Student: What surface does this nanobody cover on YwlE, the low molecular weight protein-tyrosine-phosphatase from Eubacteriales?

The target sequence is: MRILFVCTGNTCRSCMAEAIFNNICYIKGINAFSAGISIVKNSVASENAVKVLKEDFNIDLNGRKAVQLTEKMLKDNDLILTMTKCIKEIILSAFPNLHNKVYTLNEYIGSEEDIIDPYGGDFIVYKNTILQLKDSIILLIEKLKEDKGIF

The starting nanobody is: EVQLVESGGGVVQPGGSLRLSCAASGFTLSSYSMYWYRQAAGIERELIAYITSGGSTRYVDSVKGRFTISRDNSENTMYLQMNSLRAEDTGLYYCARTGDTFSSGRYTRDELFHWGQGTLVTVSS

In silico complex, binder last:
Amino acid sequence: MRILFVCTGNTCRSCMAEAIFNNICYIKGINAFSAGISIVKNSVASENAVKVLKEDFNIDLNGRKAVQLTEKMLKDNDLILTMTKCIKEIILSAFPNLHNKVYTLNEYIGSEEDIIDPYGGDFIVYKNTILQLKDSIILLIEKLKEDKGIF
Amino acid sequence: EVQLVESGGGVVQPGGSLRLSCAASGFTLSSYSMYWYRQAAGIERELIAYITSGGSTRYVDSVKGRFTISRDNSENTMYLQMNSLRAEDTGLYYCARTGDTFSSGRYTRDELFHWGQGTLVTVSS
Repeated sequence: MRILFVCTGNTCRSCMAEAIFNNICYIKGINAFSAGISIVKNSVASENAVKVLKEDFNIDLNGRKAVQLTEKMLKDNDLILTMTKCIKEIILSAFPNLHNKVYTLNEYIGSEEDIIDPYGGDFIVYKNTILQLKDSIILLIEKLKEDKGIF
Repeated sequence: EVQLVESGGGVVQPGGSLRLSCAASGFTLSSYSMYWYRQAAGIERELIAYITSGGSTRYVDSVKGRFTISRDNSENTMYLQMNSLRAEDTGLYYCARTGDTFSSGRYTRDELFHWGQGTLVTVSS
């Protein structure tokens, strides 16, 4: 099973979500990826995202290049989880037939809270974002276990 | 040190009520999402309810309308009010918080959480 996390630039939330998921997922055969709907060419994971992932998860994301979302990626992934409702609606406006596999992360796990956008924030804002992502990803893994049944 | 201590379990008749407590120490409970799990004999722990740090709650379908999760931040304690209890609610009830650090390698679900010791609920006529 392939899961795609999507944010705008793929330098903050979605690359952090990918890294956390792949680090903590205990279900065999599930891998996460991430992309941005509108990246800056040659951009890399933000300094604060790199720092917080190193501190909290011992993950080295330094120099990770942003990945542009493509139609092939939408086809190749089984579940598309966006960081915000706005991003979900942009994708579904372009690809309405994907409505059964495109959700916000939080709606998929039954939470009404959005993932805090750390853009323009300091290290403390990124710490809050990673705590929120950690909780959401743990709940996602619990949901995937229930929905998939026995692996 | 992070500690979670459940209490309030016991023997109750079908249709009865119990209130479980989860006393937390070593962290501020309201800063974390908190979880209730249930383990019936011979099966894995199953998630039944959670409360986010922001106070939003969710329940699995089998307990919706019967169970209510709450917290008292001044006592650093989470509660589970269980009403209209059924025989299938019998089990060991755990509270949980996510762990602070993750080692590399493959994890089990239990390794991702700080767990309490559990409190036994028996629903029997």

Tutor: It covers a mostly helical patch, where the target's greasy Ile24, Phe57, Ile138 and Leu139 lie alongside its charged Lys134, Asp135 and Glu142. Every structure here, and every verdict on binding, is computed rather than measured. Mutations are always in the binder, and numbering runs sequentially along each chain, without an antibody scheme.

Student: The first round puts histidine in place of Gly54 in CDR2 and tyrosine in place of Gly99 in CDR3. What happens?

Tutor: The calculation favors the pair, which becomes the running best. His54 rests against target Glu113, which glycine only grazed, while Tyr99 keeps the backbone hydrogen bond to target Lys134. Binder Thr98 gains a bond to that lysine too, though binder Arg109 loses its salt bridge to target Glu142. Neither mutation can take the credit alone.

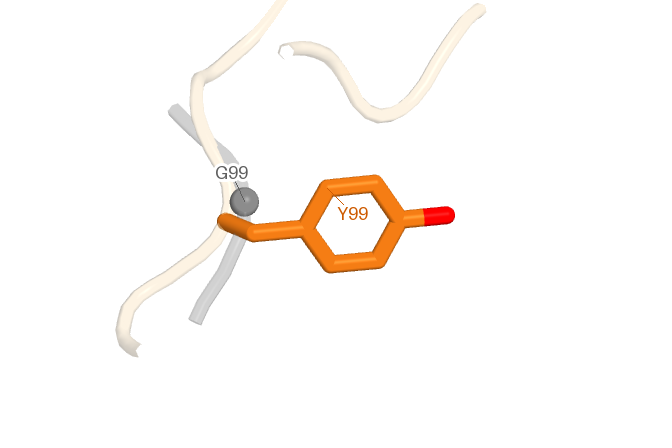
Tyrosine in place of Gly99, with the old side chain gray and the new orange; target residues, blue in close-ups, are too distant to appear here. These views use one predicted model apiece and draw its polar contacts as dashes; a bond that most other predictions lack is treated as absent in the text.

Student: What about phenylalanine in place of Tyr107, in CDR3?

Tutor: The modelled interaction is about the same, so tyrosine stays. Either ring lies against target Asn23 and Ile24, suggesting that the hydroxyl adds little.

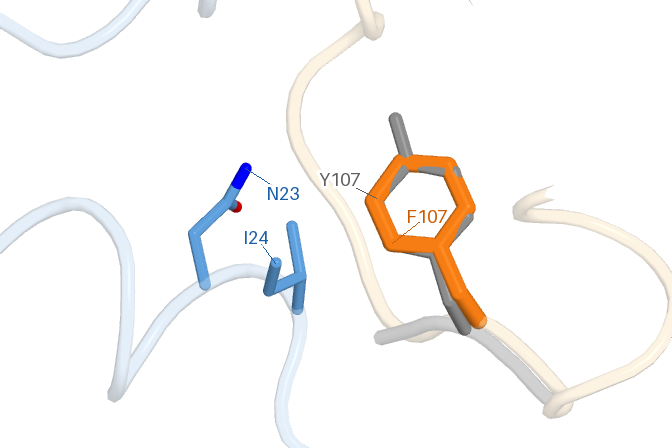
Phenylalanine in place of Tyr107, with target Asn23 and Ile24.

Student: And lysine in place of Thr101 with tryptophan in place of Tyr107, both in CDR3?

Tutor: The calculation has no real preference, and neither is kept. Lysine leans on target Asp56 as threonine did, without forming a salt bridge. The bulkier tryptophan only skims target Asn23, Ile24 and Tyr26, while binder Arg109 recovers its salt bridge.

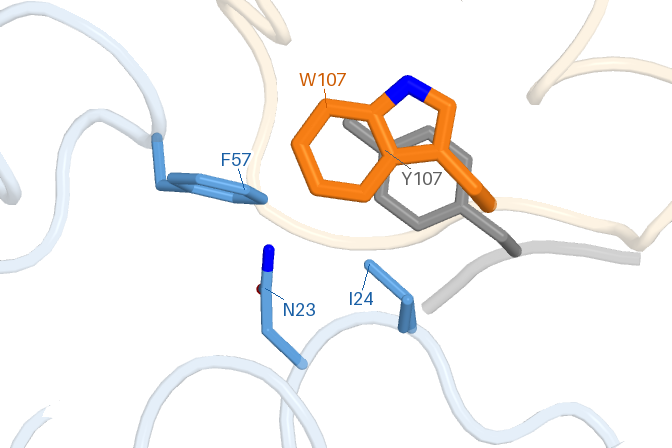
Tryptophan in place of Tyr107, with target Asn23, Ile24 and Phe57.

Student: How does leucine in place of Tyr50, in CDR2, fare?

Tutor: By the model, it is about as likely to bind, so the running best stands. Leucine still meets target Leu139 but cannot make tyrosine's hydrogen bond to the backbone of target Ile109. Binder Arg109 regains its salt bridge here too, perhaps compensating.

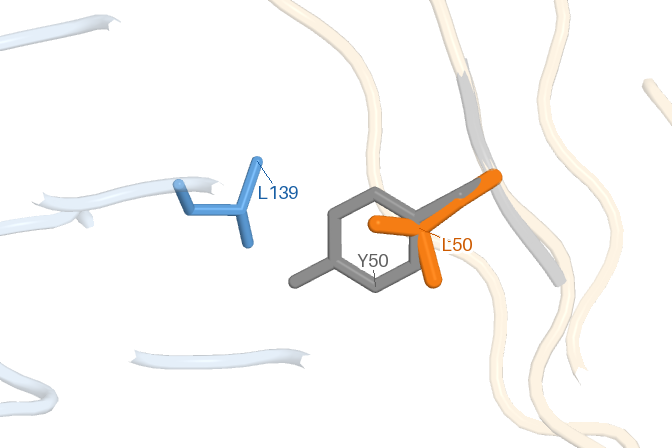
Leucine in place of Tyr50 beside target Leu139, with the old binder laid onto the new pose.

Student: Suppose CDR3 takes tryptophan in place of Tyr99 and threonine in place of Gly105?

Tutor: Predicted binding holds level, and neither carries forward. Position 99 bonds to target Lys134 through its backbone, which either residue can supply. The backbone hydrogen bond to target Asn23 passes from binder position 105 to its neighbour Ser104.

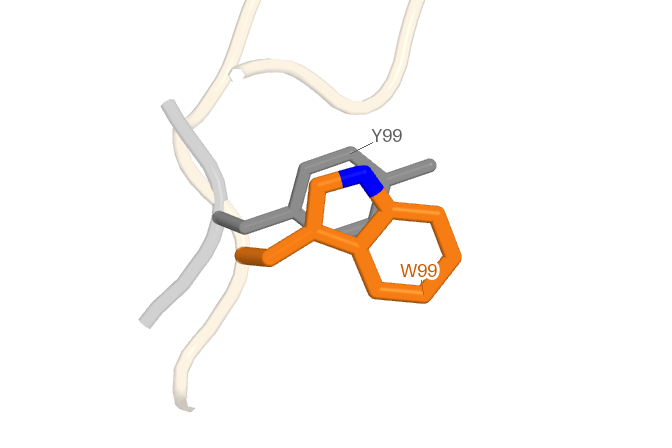
Tryptophan in place of Tyr99, with no target residue near enough to draw.

Student: What does glycine in place of Ser56 do in CDR2?

Tutor: The modelled interaction gets stronger, making this the running best. Serine had no steady contact, and glycine merely brushes target Gly110. Elsewhere, binder Asp100 gains a salt bridge to target Lys134 and binder Phe102 settles against target Ile24 and Ile138, although some framework contact with target Glu142 goes. Glycine's flexibility may let the binder seat differently.

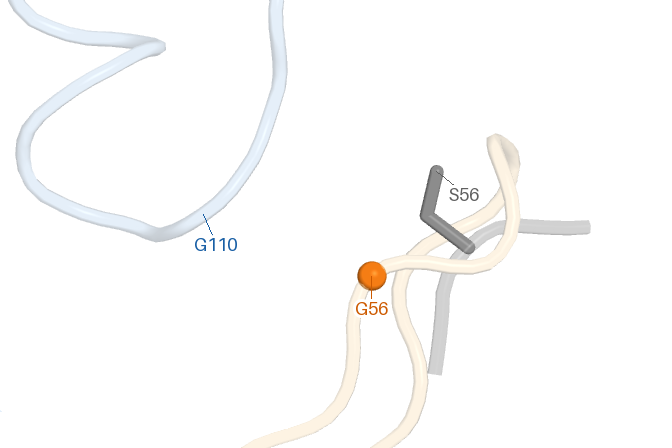
Glycine in place of Ser56, with target Gly110.

Student: And tyrosine in place of Ser103, in CDR3?

Tutor: It is favored by the calculation and joins the running best. Serine hardly reached target Asn23 and Phe57. Tyrosine lies against target Asp56 and Phe57 and hydrogen-bonds to the backbone of target Glu55, so both its ring and its polar tip plausibly help.

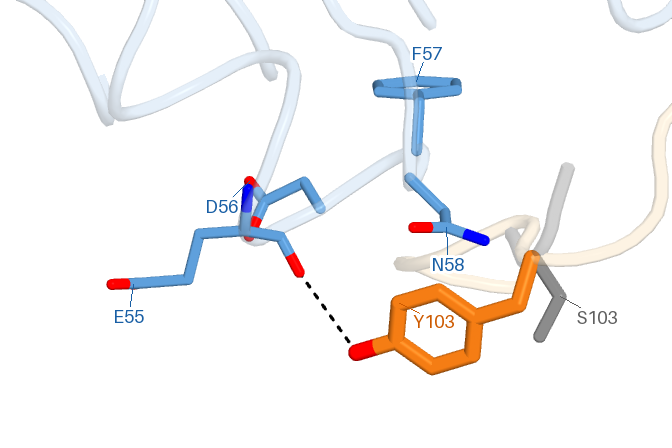
Tyrosine in place of Ser103, with target Glu55, Asp56, Phe57 and Asn58.

Student: Next door, what about threonine in place of Ser104?

Tutor: The model makes that less likely to bind, so serine stays. A faint touch on target Asn23 disappears. Other contacts rearrange, with binder Ser33 leaving target Leu139 and binder Phe102 leaving target Ile138. Threonine's branched side chain may alter the loop's shape.

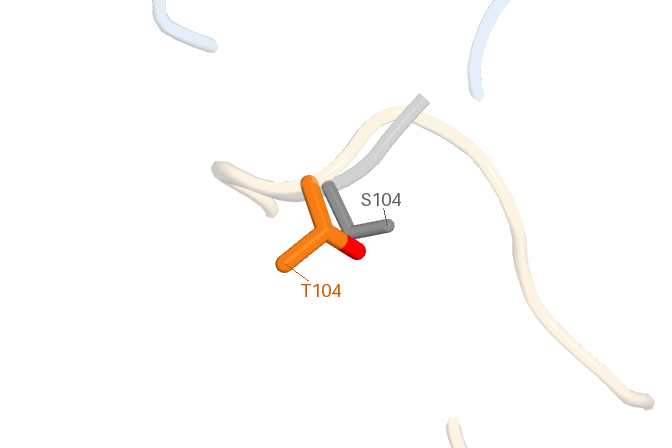
Threonine in place of Ser104, with no target residue near enough to draw.

Student: What comes of proline in place of Thr52 in CDR2, with arginine in place of Tyr103?

Tutor: The modelled interaction is roughly unchanged, and the running best remains. Proline gives up threonine's contact with target Leu139, and arginine trades tyrosine's contacts for a backbone hydrogen bond to target Asn23. The pose shifts, bringing the binder's framework Tyr37 and Leu47 against target Glu142, which may offset the losses.

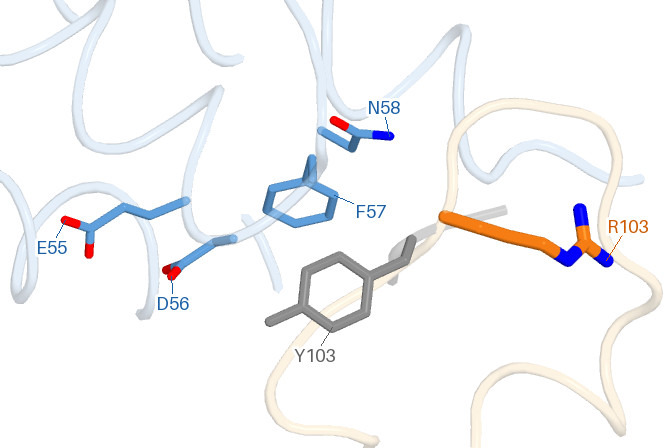
Arginine in place of Tyr103, with target Glu55, Asp56, Phe57 and Asn58.

Student: How about leucine in place of Phe102 and phenylalanine in place of Tyr103, in CDR3?

Tutor: The calculation strongly disfavors them, and both are dropped. Leucine keeps most of the old contacts but misses target Ile138. Without its hydroxyl, position 103 loses the bond to target Glu55 and moves from target Asp56 and Phe57 to Asn58. Binder Asp100 also loses its salt bridge. This round cannot divide the blame.

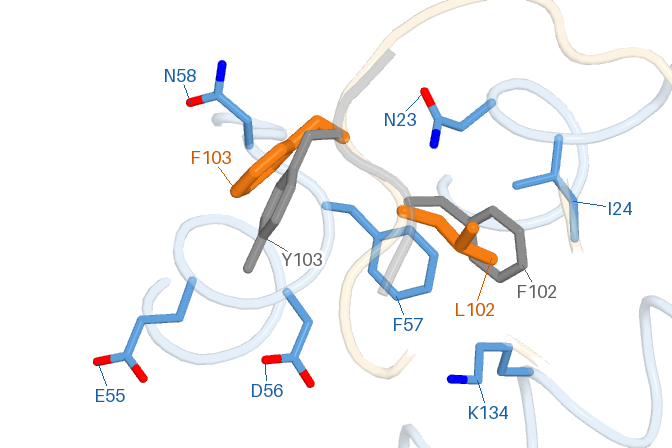
Leucine in place of Phe102 and phenylalanine in place of Tyr103, with target residues including Ile24, Glu55, Phe57, Asn58 and Lys134.

Student: And asparagine in place of His54, in CDR2?

Tutor: The modelled interaction gets weaker, so histidine stays. Asparagine still meets target Glu113 and even adds a hydrogen bond, so the local contacts don't explain the result. The one visible loss is binder Ser33's contact with target Leu139.

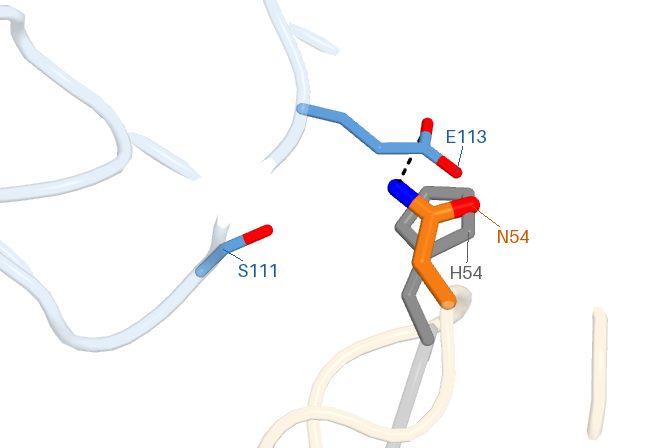
Asparagine in place of His54, with target Ser111 and Glu113.

Student: What about methionine in place of Tyr35 in CDR1, with asparagine in place of Gly105 in CDR3?

Tutor: That design is more likely to bind, by the model, and becomes the running best. Flexible, greasy methionine retains the contact with target Leu139, and position 105 still only grazes target Asn23. Binder Ser33 and Thr98 gain hydrogen bonds to target Asp135, and binder Arg109 presses against target Glu142. The fit may be closer, but neither mutation is tested alone.

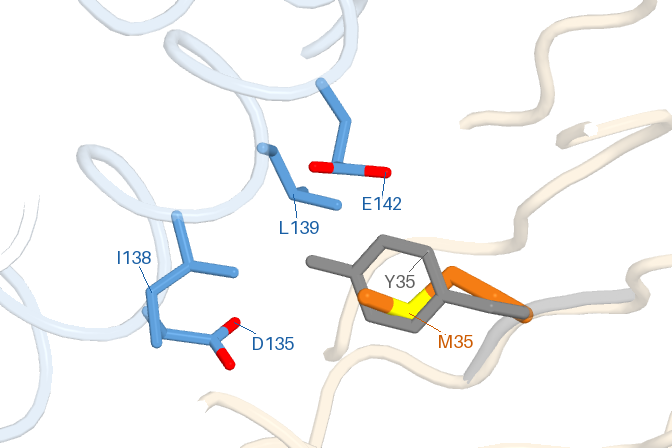
Methionine in place of Tyr35, with target Asp135, Ile138, Leu139 and Glu142.

Student: Suppose CDR3 has tryptophan in place of Tyr99 and histidine in place of Arg109?

Tutor: The modelled interaction gets much weaker, and neither is kept. Tryptophan preserves the backbone bond to target Lys134. Histidine still meets target Tyr26 but, being shorter and mostly uncharged, offers target Glu142 a hydrogen bond where arginine made a salt bridge. That is a plausible cause, though unproven: the mutations come together, and earlier rounds tolerate losing the bridge.

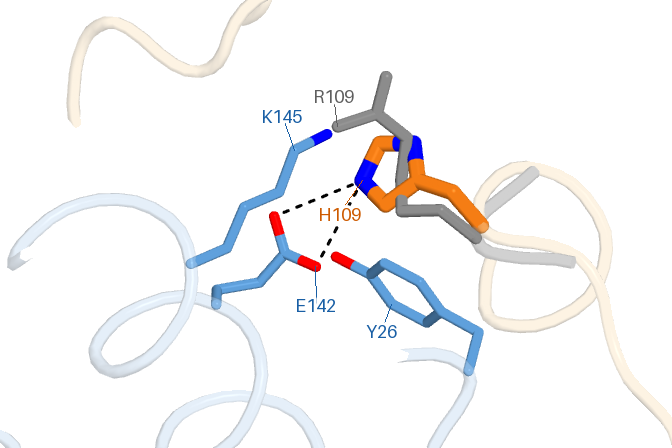
Histidine in place of Arg109, with target Tyr26, Glu142 and Lys145.

Student: What follows from serine in place of His54 and proline in place of Phe102?

Tutor: The pair is heavily disfavored by the calculation and set aside. Serine stays against target Glu113, with its hydrogen bond going to target Ser111 instead. Proline keeps only target Phe57, losing Ile24, Lys134 and Ile138. The backbone bond to target Asp56 also goes, perhaps because proline has no amide hydrogen. Either mutation could contribute.

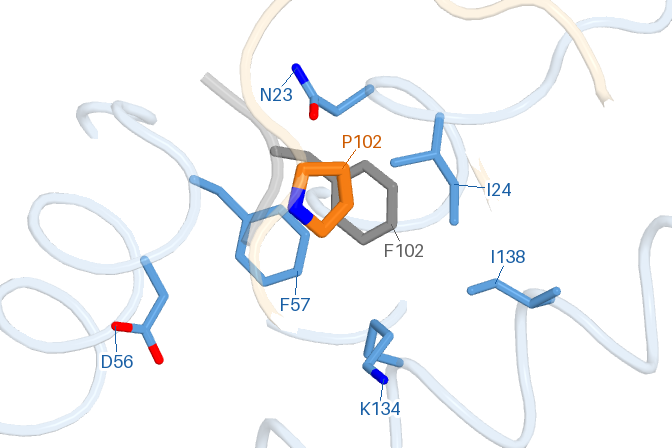
Proline in place of Phe102, with target Asn23, Ile24, Asp56, Phe57, Lys134 and Ile138.

Student: And leucine in place of Phe102 by itself?

Tutor: By the model, it is far less likely to bind, so phenylalanine stays. Leucine holds on to target Ile24, Phe57 and Asp56 but loses Lys134 and Ile138, and binder Asp100 loses its salt bridge. Greasiness alone seems insufficient, and the site probably needs the ring's breadth.

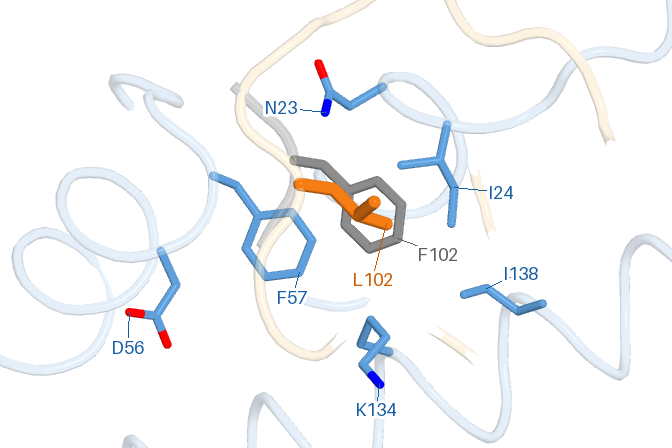
Leucine in place of Phe102, with target Asn23, Ile24, Asp56, Phe57, Lys134 and Ile138.

Student: Which design comes out best overall?

Tutor: The one carrying Met35, His54, Gly56, Tyr99, Tyr103 and Asn105. The calculation favors it far above the start, and its interface is confidently predicted.

Its sequence is: EVQLVESGGGVVQPGGSLRLSCAASGFTLSSYSMMWYRQAAGIERELIAYITSHGGTRYVDSVKGRFTISRDNSENTMYLQMNSLRAEDTGLYYCARTYDTFYSNRYTRDELFHWGQGTLVTVSS

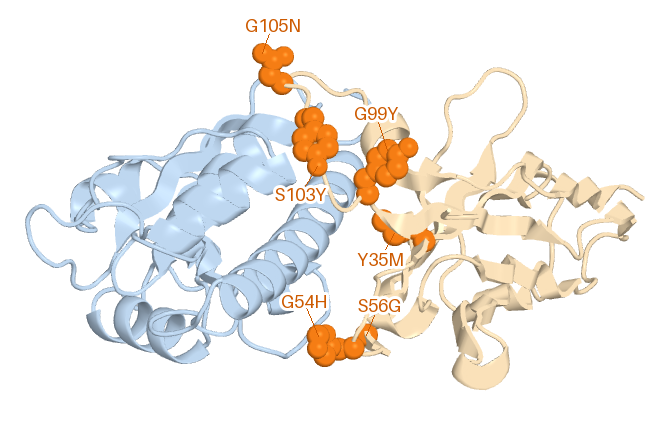
The whole final complex, with the target pale blue, the binder pale orange and side chains that differ from the start as orange spheres.

Student: So what does this target want from a binder?

Tutor: Most clearly, the predictions favor phenylalanine at binder position 102, spanning target Ile24, Phe57, Lys134 and Ile138. They also favor tyrosine at 103 beside target Asp56, histidine at 54 against target Glu113, and glycine at binder position 56.

The favored design gives the target's charges polar partners: binder Asp100 for Lys134, binder Ser33 and Thr98 for Asp135, binder Arg109 for Glu142, and binder Glu44 for Lys145. Its Met35 and Tyr50 cover target Leu139, while its position 107 tolerates different aromatic rings.

In the binder, the predictions argue against leucine at 102, asparagine at 54 and threonine at 104. Proline at 102 and histidine at 109 also look risky, though each appears only alongside another mutation.